# Tuning a nanobody against a Vibrionales cytochrome c domain protein

The target is a cytochrome c domain-containing protein from bacteria of the order Vibrionales.

Target sequence: MKTMNHLHVLAFLGLVASMMTFNASAASEIDARHFANGKAKYTQLCRVCHGDKGHGDGPTSASLPHKPANIANKLNGFFASPSSLADDILEGNVEQGMPTWKGTITKQDALDILWYVDSIQ

Its binding site combines a loop, Gly77 to Ser81, with neighboring helices. The loop carries two aromatic rings, Phe78 and Phe79. The helices mix hydrophobic residues, including Leu75, Pro82, Leu111, Leu114 and Trp115, with polar ones such as Ser83, Gln108 and Asp118.

Starting nanobody: QVQLVESGGGLVQAGGSLRLSCAASGFTVRYYDMGWYRQAPGKQRELVAAIVGFSSTNYADFVEGRFTISRGNAKNTVYLQMNSLSVEDTAVYYCATVGNPENGKPKTYWGQGTQVTVSS

Computed backbone of the complex, before any changes:
Amino acid sequence: MKTMNHLHVLAFLGLVASMMTFNASAASEIDARHFANGKAKYTQLCRVCHGDKGHGDGPTSASLPHKPANIANKLNGFFASPSSLADDILEGNVEQGMPTWKGTITKQDALDILWYVDSIQ
Amino acid sequence: QVQLVESGGGLVQAGGSLRLSCAASGFTVRYYDMGWYRQAPGKQRELVAAIVGFSSTNYADFVEGRFTISRGNAKNTVYLQMNSLSVEDTAVYYCATVGNPENGKPKTYWGQGTQVTVSS
């Protein structure tokens, strides 16, 4: 049961929910950690080139040899899974202005970045 | 080692429902494009449904809104809910990763299949 005062108390009662209330607190804590990590890593490392929403329109994008990828579009295509896009992030493409991230971030960090970008569309 | 194991097939009357399950091991289904395919005797294997990215779904035209693909990420399982089944849905159903090359890695893993038989 969620804790609330009058308006607080109404949110508190939401825990009474139906048989579809999975082990939501554990799952949501894990998702929250992945979101927070992805947001932090994206903001620190990716946003300057890929933009606030991951569309490849960050403030330095015009000075690169090629426009940075629209990450959201790549996530919705048949051509790349989240796992393969995470590998692409780690490999980078230095000739096109995308650094190699292998050794700086983990594959899970790259997956969390992708999760964050997907979640803010 | 990657493994996909389908279950939930069987014999069902036309108009009935089945839910197929695909339990995965050796990888996390949340991060892979996953699909259900089917193959009737003498026919080519064809895509039925796919889930790509984190949540995008695609269905073959013949599904006509009757089937739903989903991931159970906590159970590392992909599901196909099949409703309003007809005799034309009789086939072996396969779970697979939806194949694109991933830096030279194997692009498609298949389960062994589960038989669905729809009687009139």
């Amino acid at each position: 049961m969620k804790t609330m005062n009058h308006l607080h108390v109404l949110a508190f009662l939401g825990l009474v929910a139906s048989m579809m209330t999975f082990n939501a607190s554990a799952a949501s804590e894990i998702d929250a950690r992945h979101f927070a990590n992805g947001k932090a890593k994206y903001t620190q490392l990716c946003r300057v080139c890929h933009g606030d929403k991951g569309h490849g329109d960050g403030p330095t994008s015009a000075s690169l040899p090629h426009k940075p990828a629209n990450i959201a579009n790549k996530l919705n295509g048949f051509f790349a899974s989240p796992s393969s896009l995470a590998d692409d992030i780690l490999e980078g493409n230095v000739e096109q202005g995308m650094p190699t991230w292998k050794g700086t971030i983990t594959k899970q960090d790259a997956l969390d970045i992708l999760w964050y970008v997907d979640s803010i569309q | 080692q990657v493994q996909l194991v389908e279950s939930g097939g069987g014999l069902v009357q036309a108009g009935g429902s089945l839910r197929l399950s695909c339990a995965a091991s050796g990888f996390t289904v949340r991060y892979y494009d996953m699909g259900w395919y089917r193959q009737a005797p003498g026919k080519q294997r064809e895509l039925v449904a796919a889930i790509v990215g984190f949540s995008s779904t695609n269905y073959a035209d013949f599904v006509e809104g009757r089937f739903t693909i989903s991931r159970g990420n906590a159970k590392n399982t992909v599901y196909l809910q099949m409703n309003s089944l007809s005799v034309e849905d009789t086939a072996v159903y396969y779970c697979a990763t939806v194949g694109n090359p991933e830096n030279g890695k194997p692009k498609t893993y298949w389960g062994q299949g589960t038989q669905v038989t729809v009687s009139s």

The nanobody is numbered sequentially along its chain, not by an antibody scheme, and its binding loops are CDR1, CDR2 and CDR3. Each mutant is made from the best design so far and compared with it. Every structure and every change in binding here is predicted by computer, not measured.

## 1. Tyr32Phe and Phe54Leu

With Tyr32Phe and Phe54Leu, computed binding goes down sharply. Beforehand, the binder's Tyr32 hydrogen-bonds to target Ser83, while its Phe54 nestles among target Leu75, Pro82, Leu114, Trp115 and Asp118. The mutant cannot be placed reliably on the target. Losing either the hydroxyl or the broad ring could be responsible.

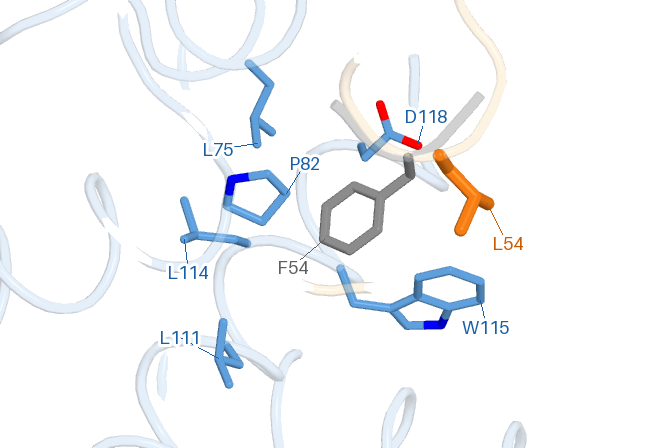
Phe54Leu overlaid on the earlier pose near target Leu75, Pro82 and Trp115, with the old side chain gray, the new one orange and target residues blue. Here and below, any dashes link polar atoms that lie close in one sampled model; the text follows the consensus of the predictions, so the two can differ.

## 2. Asp33Asn

Asp33Asn, in CDR1, is favored by the calculation and is kept. Like aspartate, asparagine rests against target Ser81, but it adds a hydrogen bond to the backbone of target Phe78. Its amide can donate a hydrogen where a carboxylate cannot, which probably explains the gain, even though binder Asn58 loses contact with Phe78.

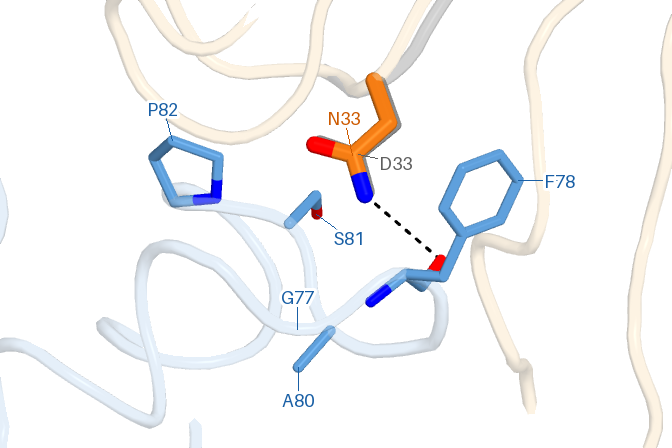
Asp33Asn beside target Gly77, Phe78, Ala80 and Ser81.

## 3. Arg30Glu and Asn33Thr

Arg30Glu with Asn33Thr makes the modelled interaction much weaker, leaving no dependable binding geometry. Binder Arg30 had a salt bridge to target Asp31, which glutamate would be expected to repel. Threonine may also be too short to reach the target's Phe78 backbone as asparagine did.

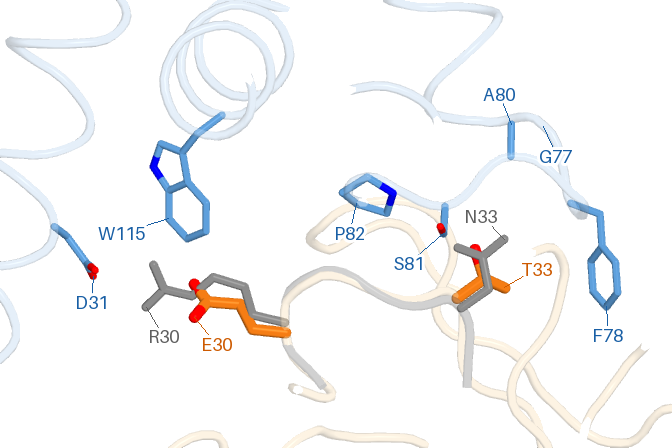
Arg30Glu and Asn33Thr with target Asp31, Phe78, Ser81 and Trp115.

## 4. Arg30Ser and Gly53Asn

The calculation strongly disfavors Arg30Ser plus Gly53Asn. Serine cannot keep the salt bridge to target Asp31. Binder Gly53 only grazes target Leu75 and Pro82, but there may be little room for a side chain there. The mutant's placement is too uncertain to confirm either idea.

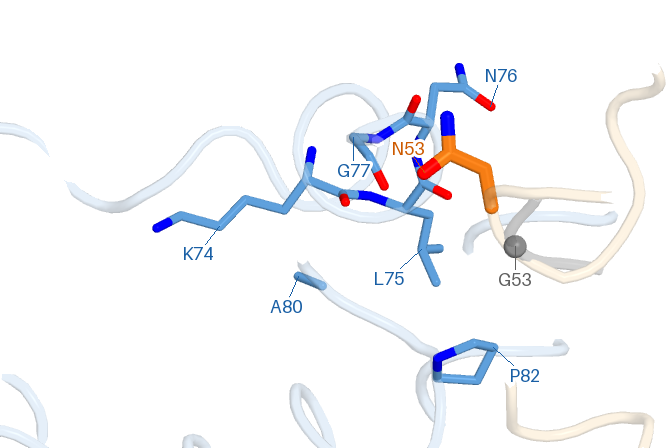
Gly53Asn superimposed on the earlier pose, near target Leu75, Asn76 and Pro82.

## 5. Tyr31Met

Tyr31Met alone sends computed binding far down, and no trustworthy complex emerges. The binder's tyrosine lay against target Pro82 and Leu111, hydrogen-bonded to Gln108 and made a backbone-to-backbone bond with Ser83. Flexible methionine offers neither the flat ring nor the hydroxyl, suggesting that hydrophobicity alone is not enough here.

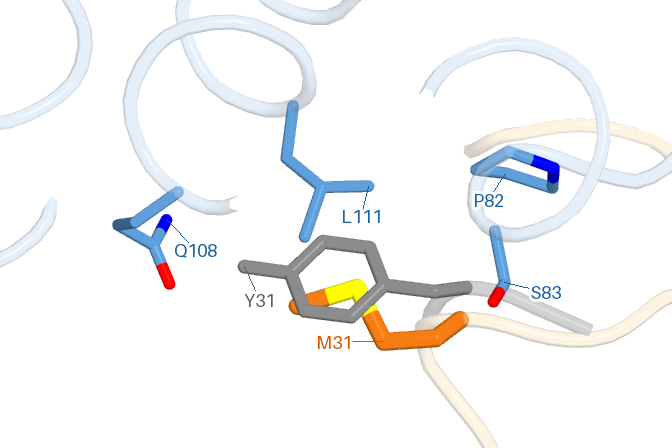
Tyr31Met among target Pro82, Ser83, Gln108 and Leu111.

## 6. Arg30Glu and Asn33Ser

Pairing Arg30Glu with Asn33Ser is heavily disfavored by the calculation, and the binding mode is unresolved. As in mutant 3, an acid replaces the partner of target Asp31, and a short hydroxyl side chain replaces the amide bonded to target Phe78. Their effects cannot be separated.

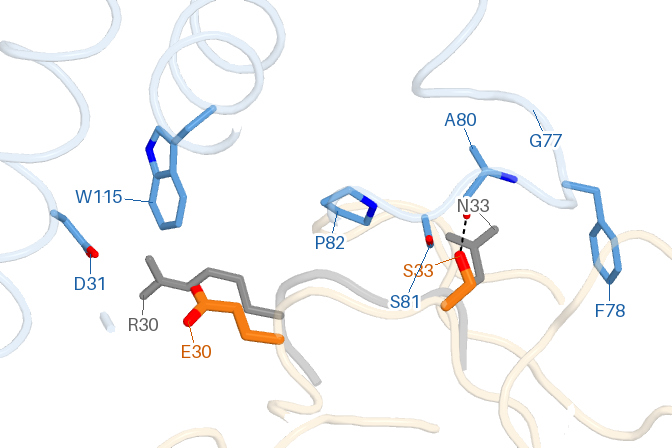
Arg30Glu and Asn33Ser with target Asp31, Phe78, Ser81 and Trp115.

## 7. Asn58Leu and Gly99Trp

The modelled interaction gets far weaker with Asn58Leu and Gly99Trp. Binder Asn58 had no stable contact, while Gly99 in CDR3 brushed target Phe78, Phe79 and Ala80. Bulky tryptophan might crowd that loop or distort CDR3, though there is no reliable structure to check.

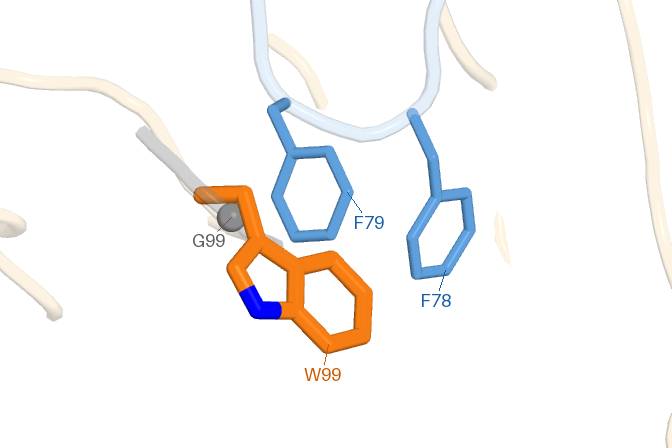
Gly99Trp next to target Phe78 and Phe79.

## 8. Arg30Phe and Pro106Ile

With Arg30Phe and Pro106Ile, computed binding goes up, and both swaps carry forward. Binder position 30 trades its salt bridge with target Asp31 for packing against Trp115. In CDR3, Ile106 reaches target Phe79 where proline had no lasting contact, and Pro101 now meets target Ala80. Both new side chains cover aromatic surface, a plausible source of the gain.

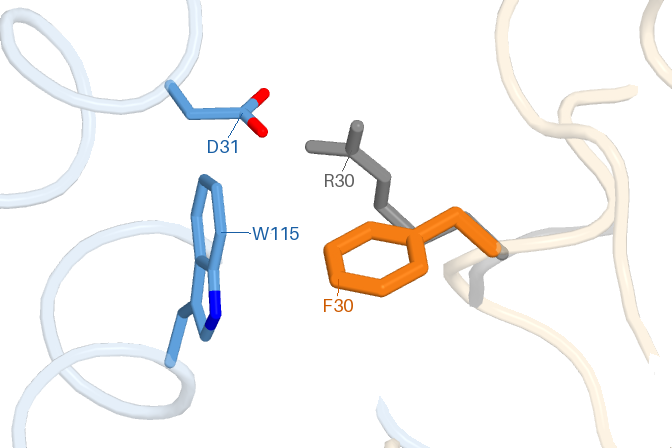
Arg30Phe with target Asp31 and Trp115.

## 9. Met34Thr and Ser56Lys

Met34Thr and Ser56Lys make the modelled interaction stronger and join the best design so far. Their own contacts hardly explain it: Thr34 just skims target Phe78, and Lys56 replaces a hydrogen bond to target Asn76 with a glancing touch.

The benefit may be indirect. Binder Asn33 gains a bond to the target's Gly77 backbone and packing with Phe78, and binder Tyr32 settles against target Ser81. Some other contacts disappear, including that of binder Tyr31 with target Pro82.

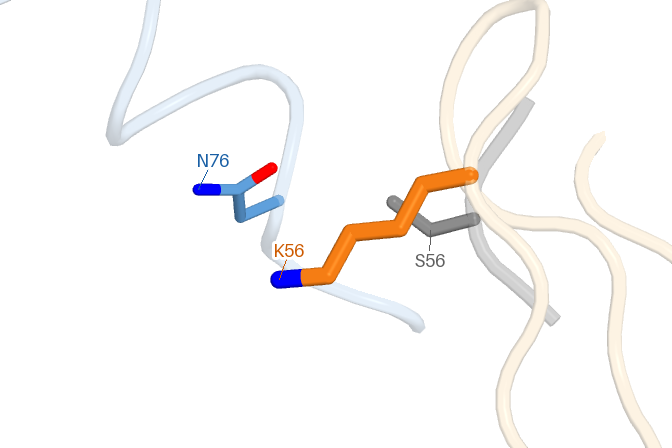
Ser56Lys beside target Asn76.

## 10. Phe30Arg and Asn103Gly

Phe30Arg with Asn103Gly brings computed binding down steeply. The salt bridge to target Asp31 returns in place of packing on Trp115, and binder Asn100 loses hydrogen bonds to target Ser83 and Ser84. Phenylalanine may suit position 30 better. However, although binder position 103 has no steady contact either way, glycine there could loosen CDR3.

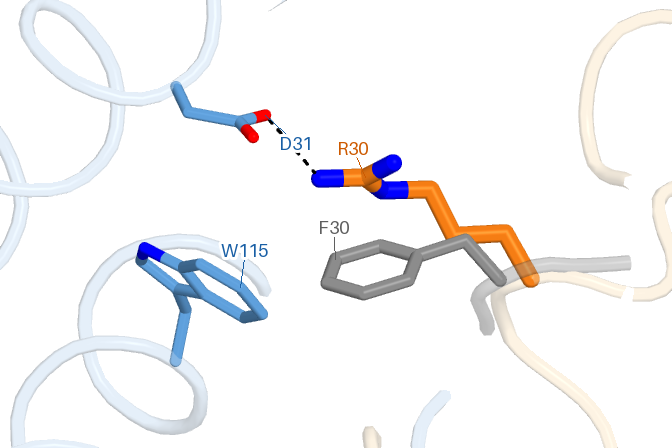
Phe30Arg with target Asp31 and Trp115.

## 11. Asn100Asp

Asn100Asp is disfavored by the calculation. The binder's asparagine packed against target Ser83 and Ser84 and hydrogen-bonded to both, whereas aspartate keeps only a faint contact with Ser84. Loss of the amide donor is a likely cause, perhaps alongside repulsion from nearby target Asp87.

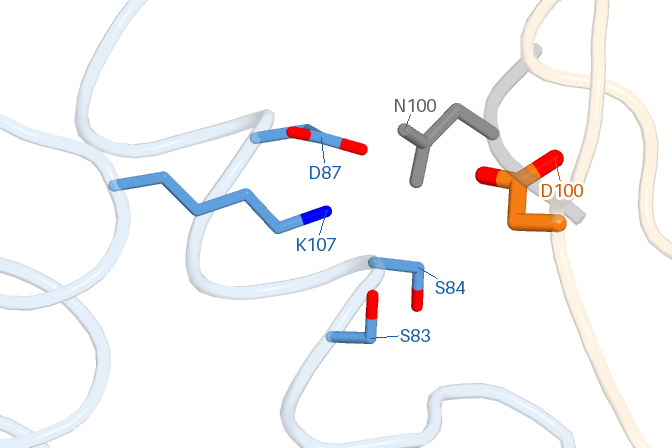
Asn100Asp near target Ser83, Ser84, Asp87 and Lys107.

## 12. Asn33Phe and Val98Lys

Combining Asn33Phe and Val98Lys weakens the modelled interaction. Phenylalanine reaches target Phe79 but forfeits asparagine's hydrogen bonds to the backbone of Gly77, Phe78 and Ala80. Lysine keeps valine's contact with target Phe79 but loses Phe78, as does binder Ala50. A new backbone bond between binder Gly53 and target Ala80 apparently does not compensate.

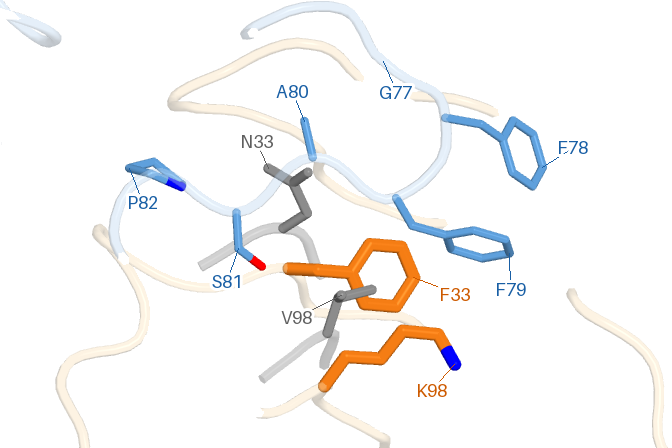
Asn33Phe and Val98Lys along target residues Gly77 to Pro82.

## 13. Tyr31Phe

Computed binding goes down with Tyr31Phe. The ring still lies against target Leu111 and the backbone still bonds to Ser83, but the hydrogen bond to Gln108 is gone. Since only a hydroxyl is removed, this points to that bond as a useful one.

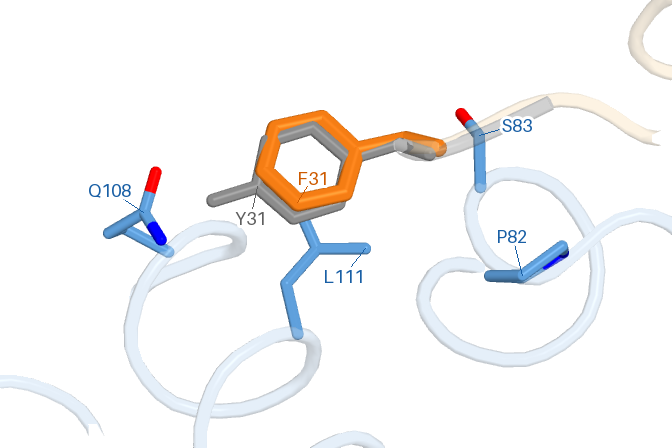
Tyr31Phe with target Pro82, Ser83, Gln108 and Leu111.

## 14. Tyr31Asn and Asn33Asp

Tyr31Asn plus Asn33Asp leaves the modelled interaction much weaker. Binder position 31 again loses target Gln108, and Asp33 makes none of asparagine's bonds to the target's Gly77, Phe78 and Ala80 backbone. Binder Ala50 and Val98 also come off Phe78. This fits a loop that prefers a hydrogen donor, though both swaps may contribute.

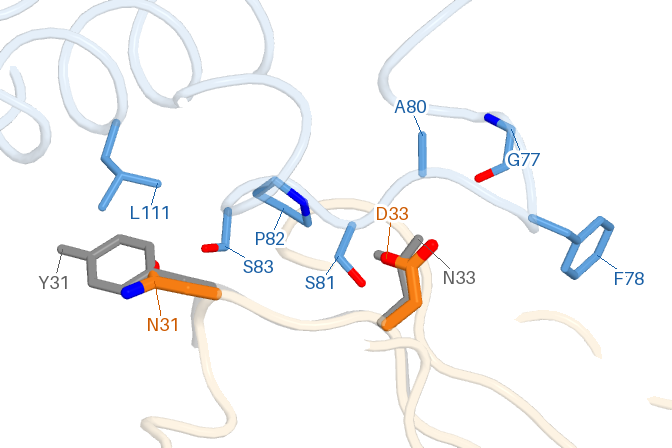
Tyr31Asn and Asn33Asp with target Gly77, Phe78, Ala80, Ser83 and Leu111.

## 15. Tyr31Val and Gly35Asn

Tyr31Val with Gly35Asn is strongly disfavored by the calculation. Valine touches target Ser83 and Leu111 but cannot bond to Gln108. Binder position 35 makes no consistent contact before or after, yet nearby Asn33 loses its bonds to target Gly77 and Phe78. Either swap might have shifted CDR1.

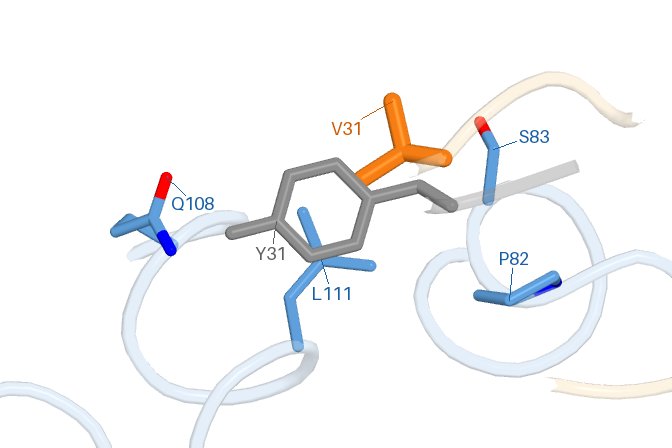
Tyr31Val near target Pro82, Ser83, Gln108 and Leu111.

## 16. Thr34Val and Phe54Leu

Computed binding falls a long way with Thr34Val and Phe54Leu, and the nanobody has no well-defined position. Binder Thr34 scarcely met target Phe78, whereas Phe54 covered the helical patch around Leu114 and Trp115. Both mutants containing Phe54Leu fare badly, which suggests the ring matters, but neither tests it alone.

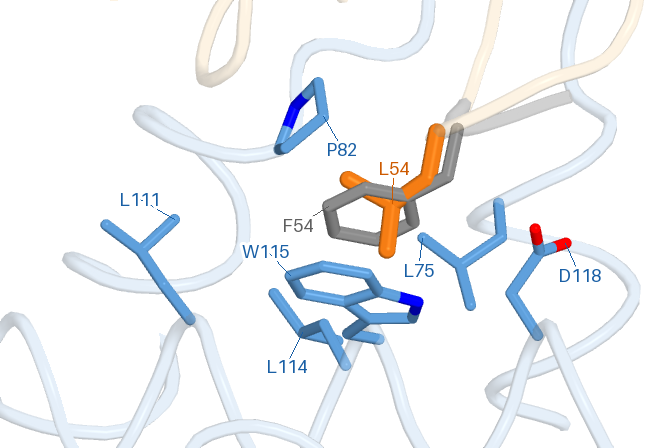
Phe54Leu with target Leu75, Pro82, Leu114, Trp115 and Asp118.

## 17. Val98Pro

Val98Pro leaves computed binding about the same and is not adopted. Proline preserves valine's packing against target Phe78 and Phe79 but drops its backbone hydrogen bond to Ser81. Nonpolar contact seems to count for more here than that bond.

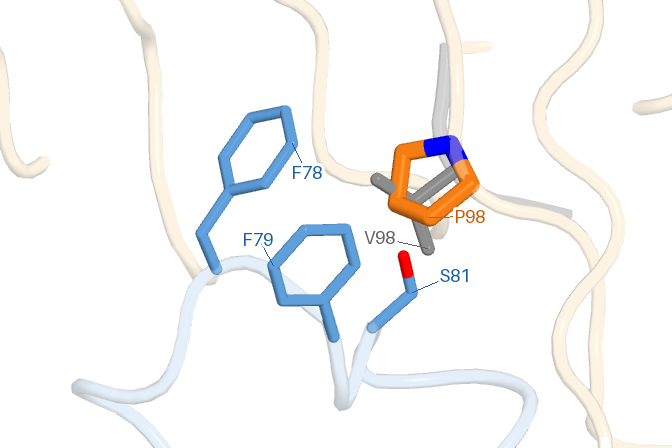
Val98Pro beside target Phe78, Phe79 and Ser81.

## 18. Ser55Arg and Val98Ile

With Ser55Arg and Val98Ile, the modelled interaction is essentially unchanged, so neither is kept. Arginine turns serine's hydrogen bond with target Asp118 into a salt bridge. Isoleucine holds target Phe78 and Phe79 without the backbone bond to Ser81. Elsewhere, binder Tyr31 regains target Pro82 while binder Asn100 loses its bond to target Ser83, so gains and losses may cancel.

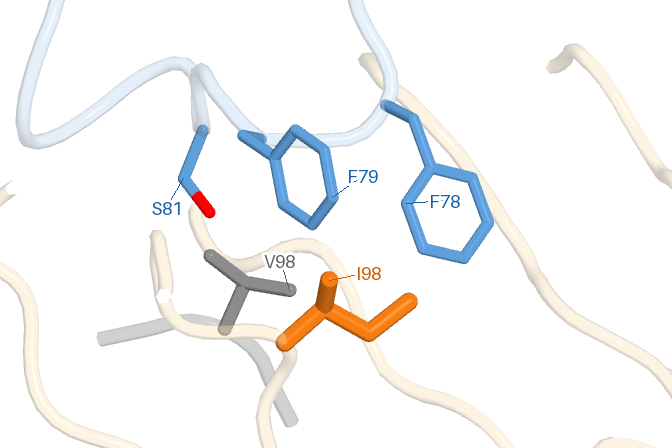
Val98Ile beside target Phe78, Phe79 and Ser81.

## The final design and what the target wants

The best design overall is mutant 9, which carries Arg30Phe, Asp33Asn, Met34Thr, Ser56Lys and Pro106Ile. Its computed binding is far stronger than the starting nanobody's, and its interface is predicted with confidence.

Final sequence: QVQLVESGGGLVQAGGSLRLSCAASGFTVFYYNTGWYRQAPGKQRELVAAIVGFSKTNYADFVEGRFTISRGNAKNTVYLQMNSLSVEDTAVYYCATVGNPENGKIKTYWGQGTQVTVSS

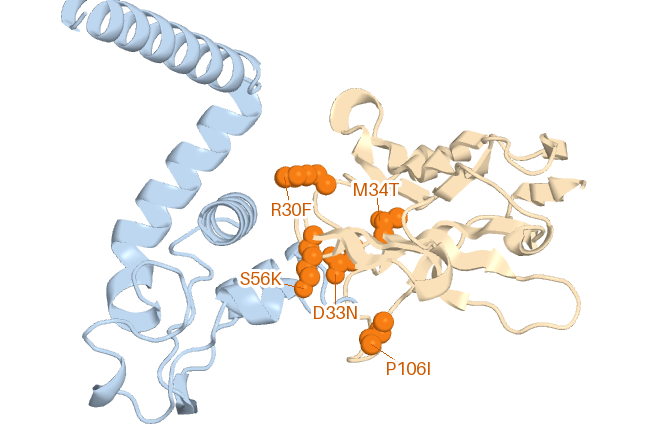
The whole final complex, with the target pale blue, the binder pale orange and side chains that differ from the start as orange spheres.

The predictions favor a binder that covers two hydrophobic areas. On the helices, binder Phe54 sits among target Leu75, Pro82, Leu114 and Trp115, with binder Phe30 also against Trp115. On the loop, target Phe78 and Phe79 are met by nonpolar side chains at binder positions 50, 52, 98 and 106, of which 98 tolerates several shapes.

Around that packing, the predictions favor neutral hydrogen-bonding groups: Asn33 for the target's loop backbone, Asn100 for its Ser83 and Ser84, and Tyr31 for its Gln108. Single swaps support all three. Binder Tyr32 and Ser55 add hydroxyl bonds to target Ser83 and Asp118, respectively.

The calculations argue against aspartate at binder position 33 or 100, and against replacing Tyr31. Shrinking Phe54, putting glutamate at position 30 and enlarging Gly53 or Gly99 also look risky, although that evidence comes only from paired swaps.